Designing a small binder for a stress-response A/B barrel protein

How do you grip a surface that is partly greasy and partly charged? This site, on a stress-response A/B barrel domain-containing protein from Betaproteobacteria, mixes prolines, leucines and alanines with arginines, glutamines and acidic residues. A binder has to cover the nonpolar parts without stranding polar groups that would otherwise be content in water.

The target's sequence is: MIHHLVLFRLRPGVAREDARLARVLAQMDELPGRIGLIRGWEHGWNLVADAQAWDYGLHAQFGDRAALEAYFDHPAHLPVLAQWEEIAELAFCDFEE

The starting design, a 77-residue helical minibinder, is: SEAERLLDEMEAKIEYLEANWPDFDRPTKRRLGVLIGRYLGQRMAEEGGEVEDEEAAEAAARAAEEELRRIVEEHLQ

Modelled complex:
Amino acid sequence: MIHHLVLFRLRPGVAREDARLARVLAQMDELPGRIGLIRGWEHGWNLVADAQAWDYGLHAQFGDRAALEAYFDHPAHLPVLAQWEEIAELAFCDFEE
Amino acid sequence: SEAERLLDEMEAKIEYLEANWPDFDRPTKRRLGVLIGRYLGQRMAEEGGEVEDEEAAEAAARAAEEELRRIVEEHLQ
């Protein structure tokens, strides 16, 4: 099982009420129904205020490395990624368990 | 014709690109992601809210649509 962890930090000037954020979150929720490679899909806002805390997190799961690589280049995923990158910084960690 | 419909409808072009996705190299796939993302972002903005610089956003979306059309047209050949 591959675990794909993503942290998002909103860029200066992007509020939680930003319409671009609402749109990308709605599209993000649709990805498990469009990409059969996804085995787990959880995401949400940071709960604990801290200078080191990022704003939003995603935990996705894939059967193996080939599935993760296909997801990364998937035509349903790349437009969502591009929209996120306009409003946030992203950090990743992928690990096997 | 099917070709005329394909080139004139954004959803048809997106479906076509998705169906032919393995034909594109990685740089092209990433560029397609950006262009499709701009289209989807603008479409949802028109449905649900205001755009701060409406003329610039429309121009950017129109430019993305033109490039997507060009890419589909070249692939059909």

All the structures and outcomes here are computed, not measured. Each design makes an edit to the running best, which at first is the starting design.

Binder K13, in the first helix, has no steady contact with the target. If K13→R were the only difference, would binding stay the same? Yes, the prediction is about level. Arginine keeps the charge and finds no partner either. A salt bridge from binder R30 to target D73 disappears at no apparent cost, and the running best is unchanged.

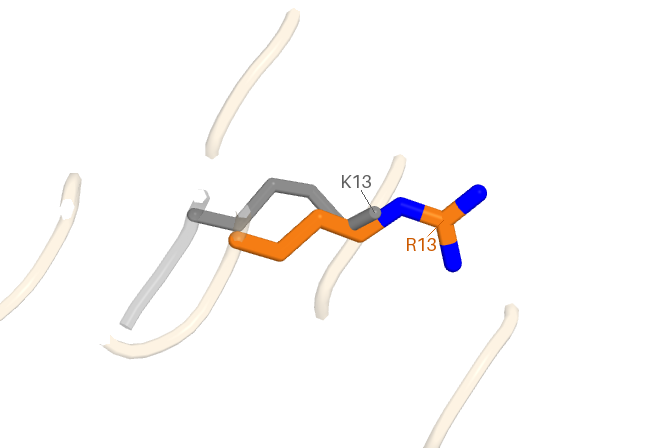
K13→R, with no target residue close enough to draw; close-ups show the old side chain in gray, the new in orange and target residues in blue. Here and below, any dashes link polar atoms that lie close in one sampled model; the text follows the consensus of the predictions, so the two can differ.

Binder G33, in the second helix, grazes target L78, P79 and A82. Is G33→L affinity-enhancing, affinity-reducing or neutral? Strongly reducing, by prediction, so it is dropped. The binder can no longer be placed reliably on the target. Glycine probably lets the helix lie close against this patch, leaving no room for leucine.

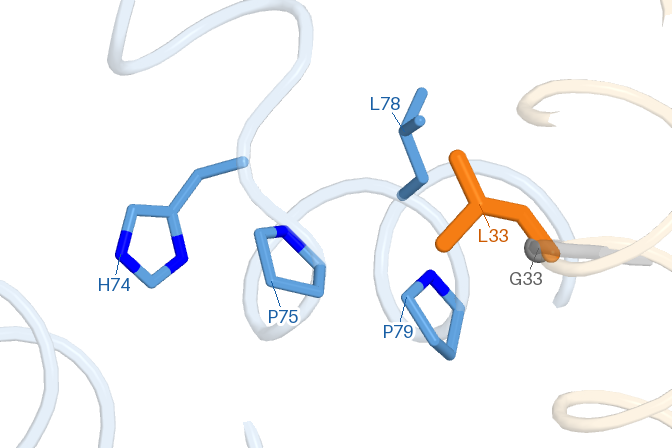
G33→L laid onto the earlier design's pose, with target H74, P75, L78 and P79.

One turn along, binder G37 lightly brushes target P79 and Q83. Does G37→A reduce binding? Yes, it is predicted to, and glycine stays. Alanine presses against both residues, while the bridge from binder R30 to target D73 is lost. More contact need not mean a better fit: even a methyl group may hold the helix too far out.

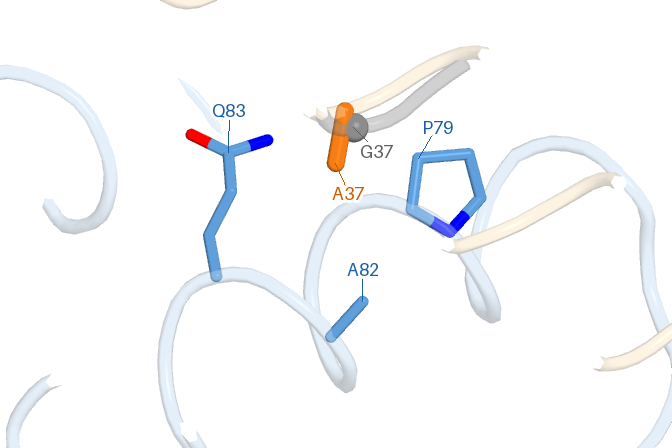
G37→A, with target P79, A82 and Q83.

Binder W21, in the first helix, hydrogen-bonds to the backbone of target D73 and rests against H74 and P75. Does W21→G improve binding? No, predicted binding is far worse, with no dependable bound arrangement, and the edit is discarded. Glycine removes both the broad ring and its hydrogen-bond donor, which likely anchor the binder to this target loop.

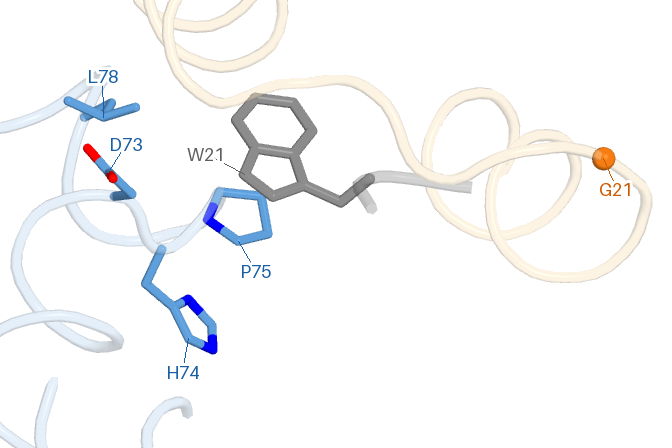
W21→G laid onto the earlier design's pose, with target D73, H74, P75 and L78.

Binder E18, also in the first helix, forms a salt bridge with target R34 and leans on P75. Would you expect E18→Y to push affinity up or down? Down, in the prediction, so glutamate stays. Tyrosine still meets P75, but a neutral side chain cannot keep the salt bridge, which may explain the decline.

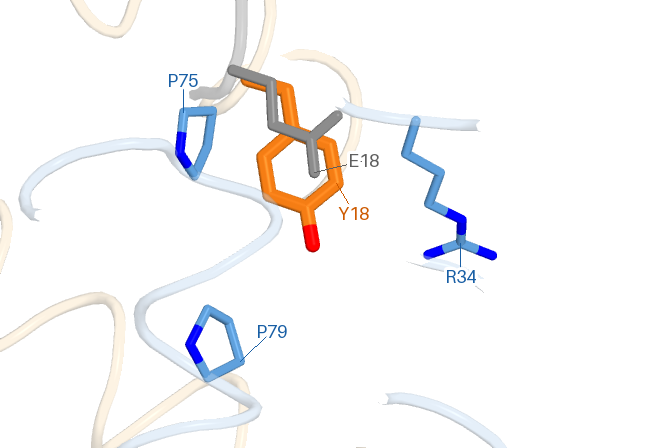
E18→Y, with target R34, P75 and P79.

Binder W21 holds the backbone of target D73 and covers H74 and P75. With W21→F as the only change, would binding be the same? No, it is expected to decrease, and tryptophan remains. Phenylalanine lies against target P75 and L78 but gives up H74 and the hydrogen bond. An aromatic ring alone seems insufficient.

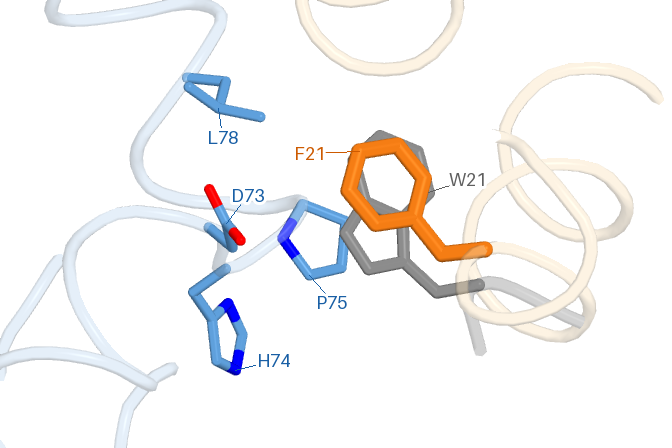
W21→F, with target D73, H74, P75 and L78.

Binder E46, in the second helix, makes no lasting contact with the target. Does E46→R count as enhancing, reducing or neutral for affinity? It is predicted to be enhancing, and this design becomes the running best. Arginine makes no steady contact either, and binder R30 loses its bridge to target D73, so the contacts don't explain the gain. Reversing the charge might help the binder's own helices or its longer-range electrostatics.

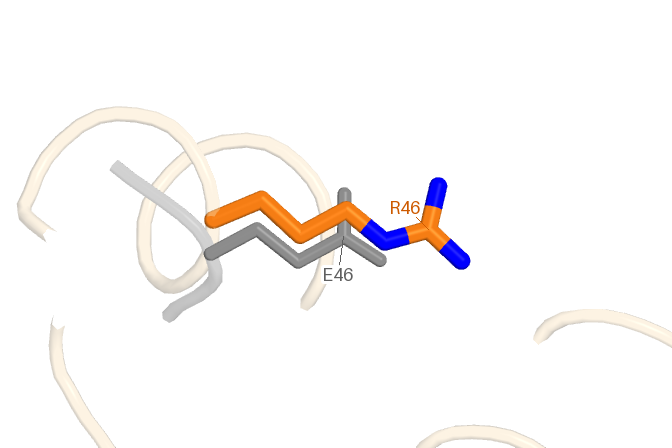
E46→R, with no target residue close enough to draw.

In this running best, binder W21 still bonds to the backbone of target D73 and sits against P75. Does W21→Y reduce binding? Yes, sharply, according to the prediction, which gives no trustworthy placement. The edit is left behind. Tyrosine can donate a hydrogen bond, but from a different spot than tryptophan's ring NH. Together with glycine and phenylalanine, it suggests that shape and donor position both matter.

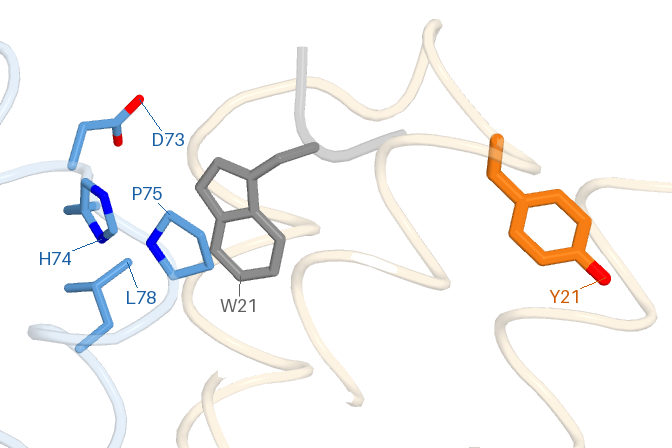
W21→Y laid onto the earlier design's pose, with target D73, H74, P75 and L78.

Binder E18 still pairs with target R34 and touches P75. Does E18→D improve binding? No, modelled binding gets worse, so the edit is not kept. Aspartate retains the P75 contact, and binder W21 picks up target L78, but the salt bridge goes. The charge is the same, so the shorter side chain probably cannot reach.

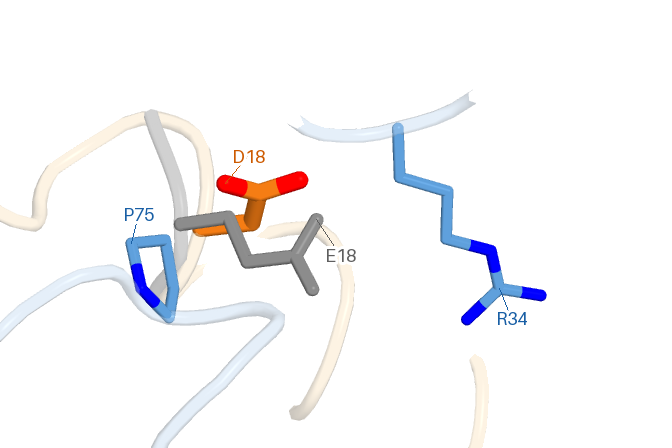
E18→D, with target R34 and P75.

And E18→W, replacing the same link to target R34 and P75: does it move affinity up or down? The computed direction is down, and the running best stands. Tryptophan spreads over target P75 and A76 without bridging to R34. Every replacement tried here loses that bridge, and extra nonpolar surface apparently does not make up for it.

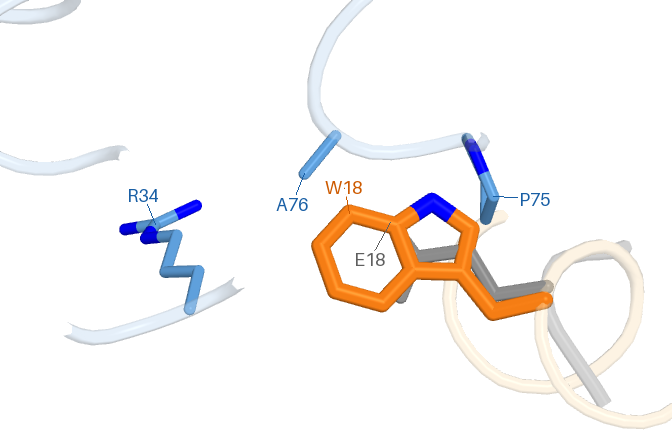
E18→W, with target R34, P75 and A76.

Binder L40, in the second helix, just reaches target Q27, P79 and Q83. Would L40→F alone leave binding unchanged? No, a large decrease is predicted, and leucine stays. Phenylalanine only skims Q27 and Q83, and the whole binder shifts. Binder R26 settles against target D73 and binder M44 against target A19, but M44 leaves Q27, and the backbone of binder G41 loses a hydrogen bond to target R23. The rigid ring seems too bulky to fit without moving the helix.

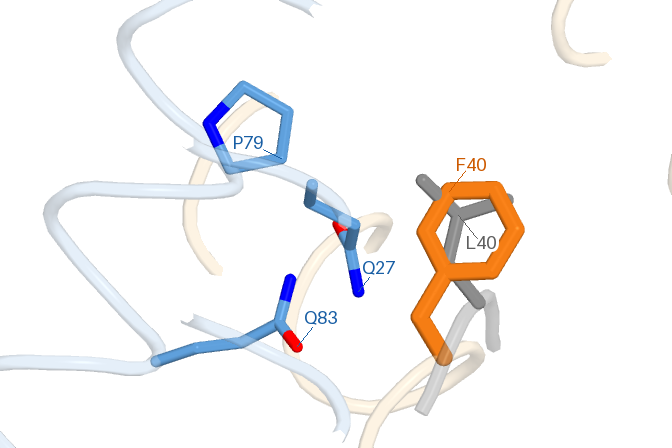
L40→F, with target Q27, P79 and Q83.

Binder K13 still has no steady target partner now that R46 is present. How would you classify K13→R in this setting: enhancing, reducing or neutral? Its predicted effect on affinity is neutral, and lysine is retained. Arginine again engages nothing, as one would expect of a conservative swap outside the interface.

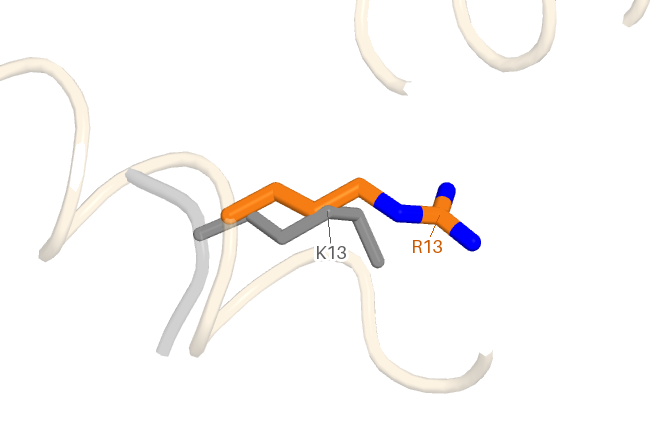
K13→R, with no target residue near enough to appear.

Binder R69 sits in the third helix, without a regular target contact. Does R69→Q reduce binding? No, predicted binding increases, giving a new running best that carries R46 and Q69. Glutamine does not engage the target either. Elsewhere, binder L40 closes onto target Q27, while binder E18 loses its bridge to target R34 and binder G41 its backbone bond to target R23. These mixed changes offer no clear explanation, though they suggest that the E18 bridge is not always needed.

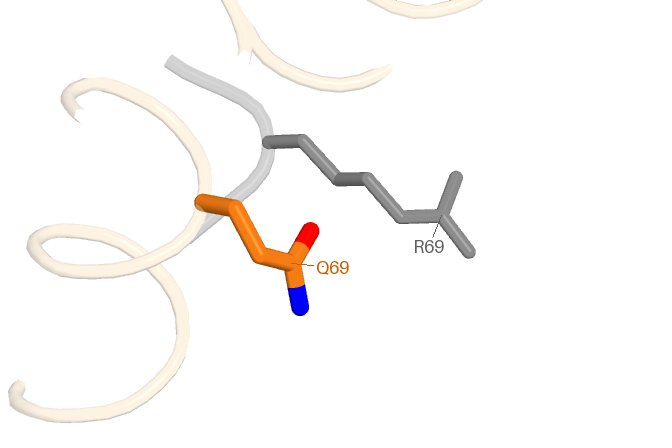
R69→Q, with no target residue close enough to draw.

Binder I36, in the second helix, rests against target P79. Does I36→L improve binding? No, it is predicted to weaken it, so isoleucine stays. Leucine touches the same proline, and the contacts reveal no cause. Isoleucine branches closer to the backbone, which may fit the ring more snugly.

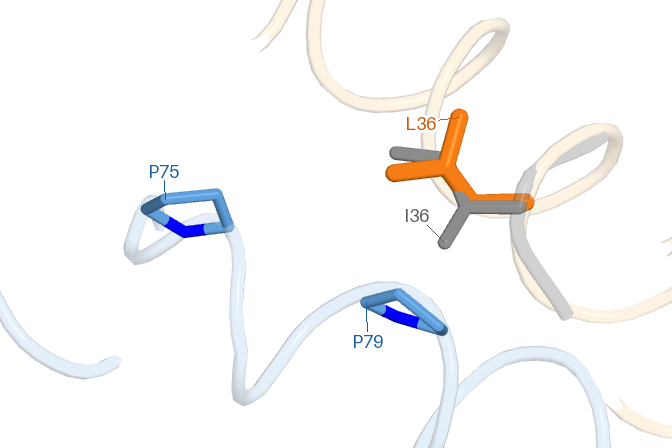
I36→L, with target P75 and P79.

Binder G41, in the second helix, is only in glancing contact with target R23 and Q83. Which way does G41→D push affinity? Up, the prediction says, and it joins R46 and Q69 in the running best. Aspartate forms a salt bridge with target R23, and binder A45 comes to rest against the same arginine. This glycine apparently has room for a side chain, with an opposite charge in easy reach.

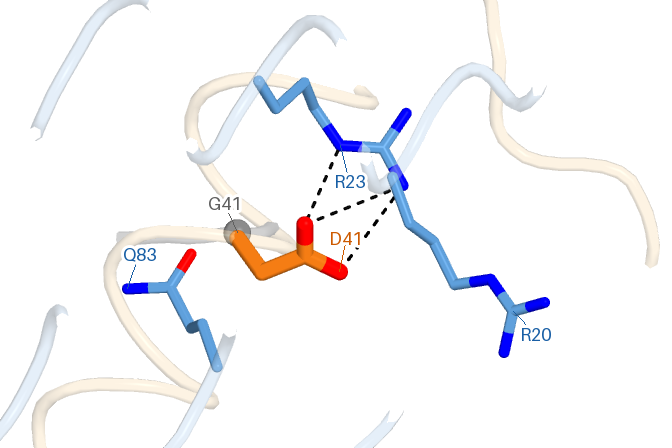
G41→D, with target R20, R23 and Q83.

Binder K29, in the second helix, lies against target D73. If K29→L were the only change, would binding hold steady? No, it is predicted to fall steeply, leaving no convincing bound position, and the edit is rejected. A flexible, positive lysine likely suits the aspartate's surroundings, whereas leucine puts a branched, greasy group beside a charge.

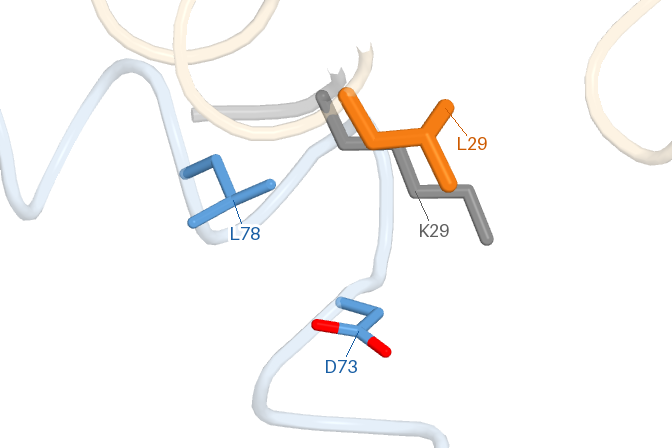
K29→L laid onto the earlier design's pose, with target D73 and L78.

The best design overall combines E46→R, R69→Q and G41→D. It is predicted to bind far better than the start, and its interface is modelled with confidence.

Its sequence is: SEAERLLDEMEAKIEYLEANWPDFDRPTKRRLGVLIGRYLDQRMAREGGEVEDEEAAEAAARAAEEELQRIVEEHLQ

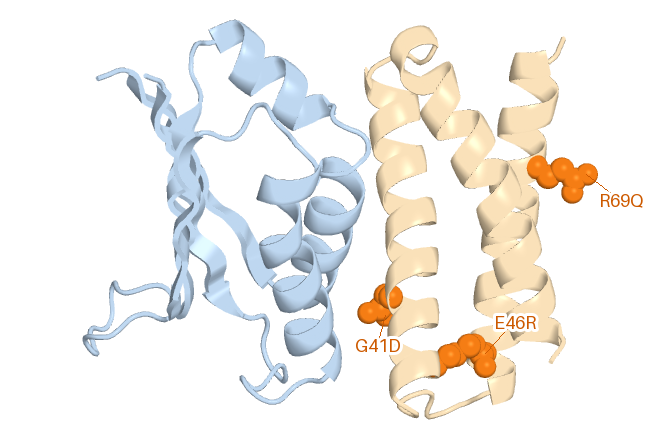
The final complex, with the target in pale blue, the binder in pale orange and the side chains that differ from the start as orange spheres.

So what does this target want? Around target D73 and P75, the predictions favor tryptophan at binder position 21, supplying both a broad ring and a hydrogen bond to the backbone. They also favor lysine over leucine at 29, near binder R26, which forms a salt bridge with D73. Glutamate is preferred at binder position 18, although its bridge to target R34 is absent from the final design.

Along the target helix bearing P79 and A82, they favor a close fit: binder glycines at 33 and 37, isoleucine at 36 and leucine at 40, with binder V34 resting on A82. Around target R23, they favor negative charge with nonpolar support. Binder D41 and E50 form salt bridges to it, M44 and A45 lie against it, and M44 also meets target Q27. Away from the contacts, R46 and Q69 help in the predictions for uncertain reasons.

The predictions argue against adding bulk at binder positions 33, 37 and 40, swapping W21 for a smaller ring, or trading the charged side chains at 18 and 29 for greasy ones.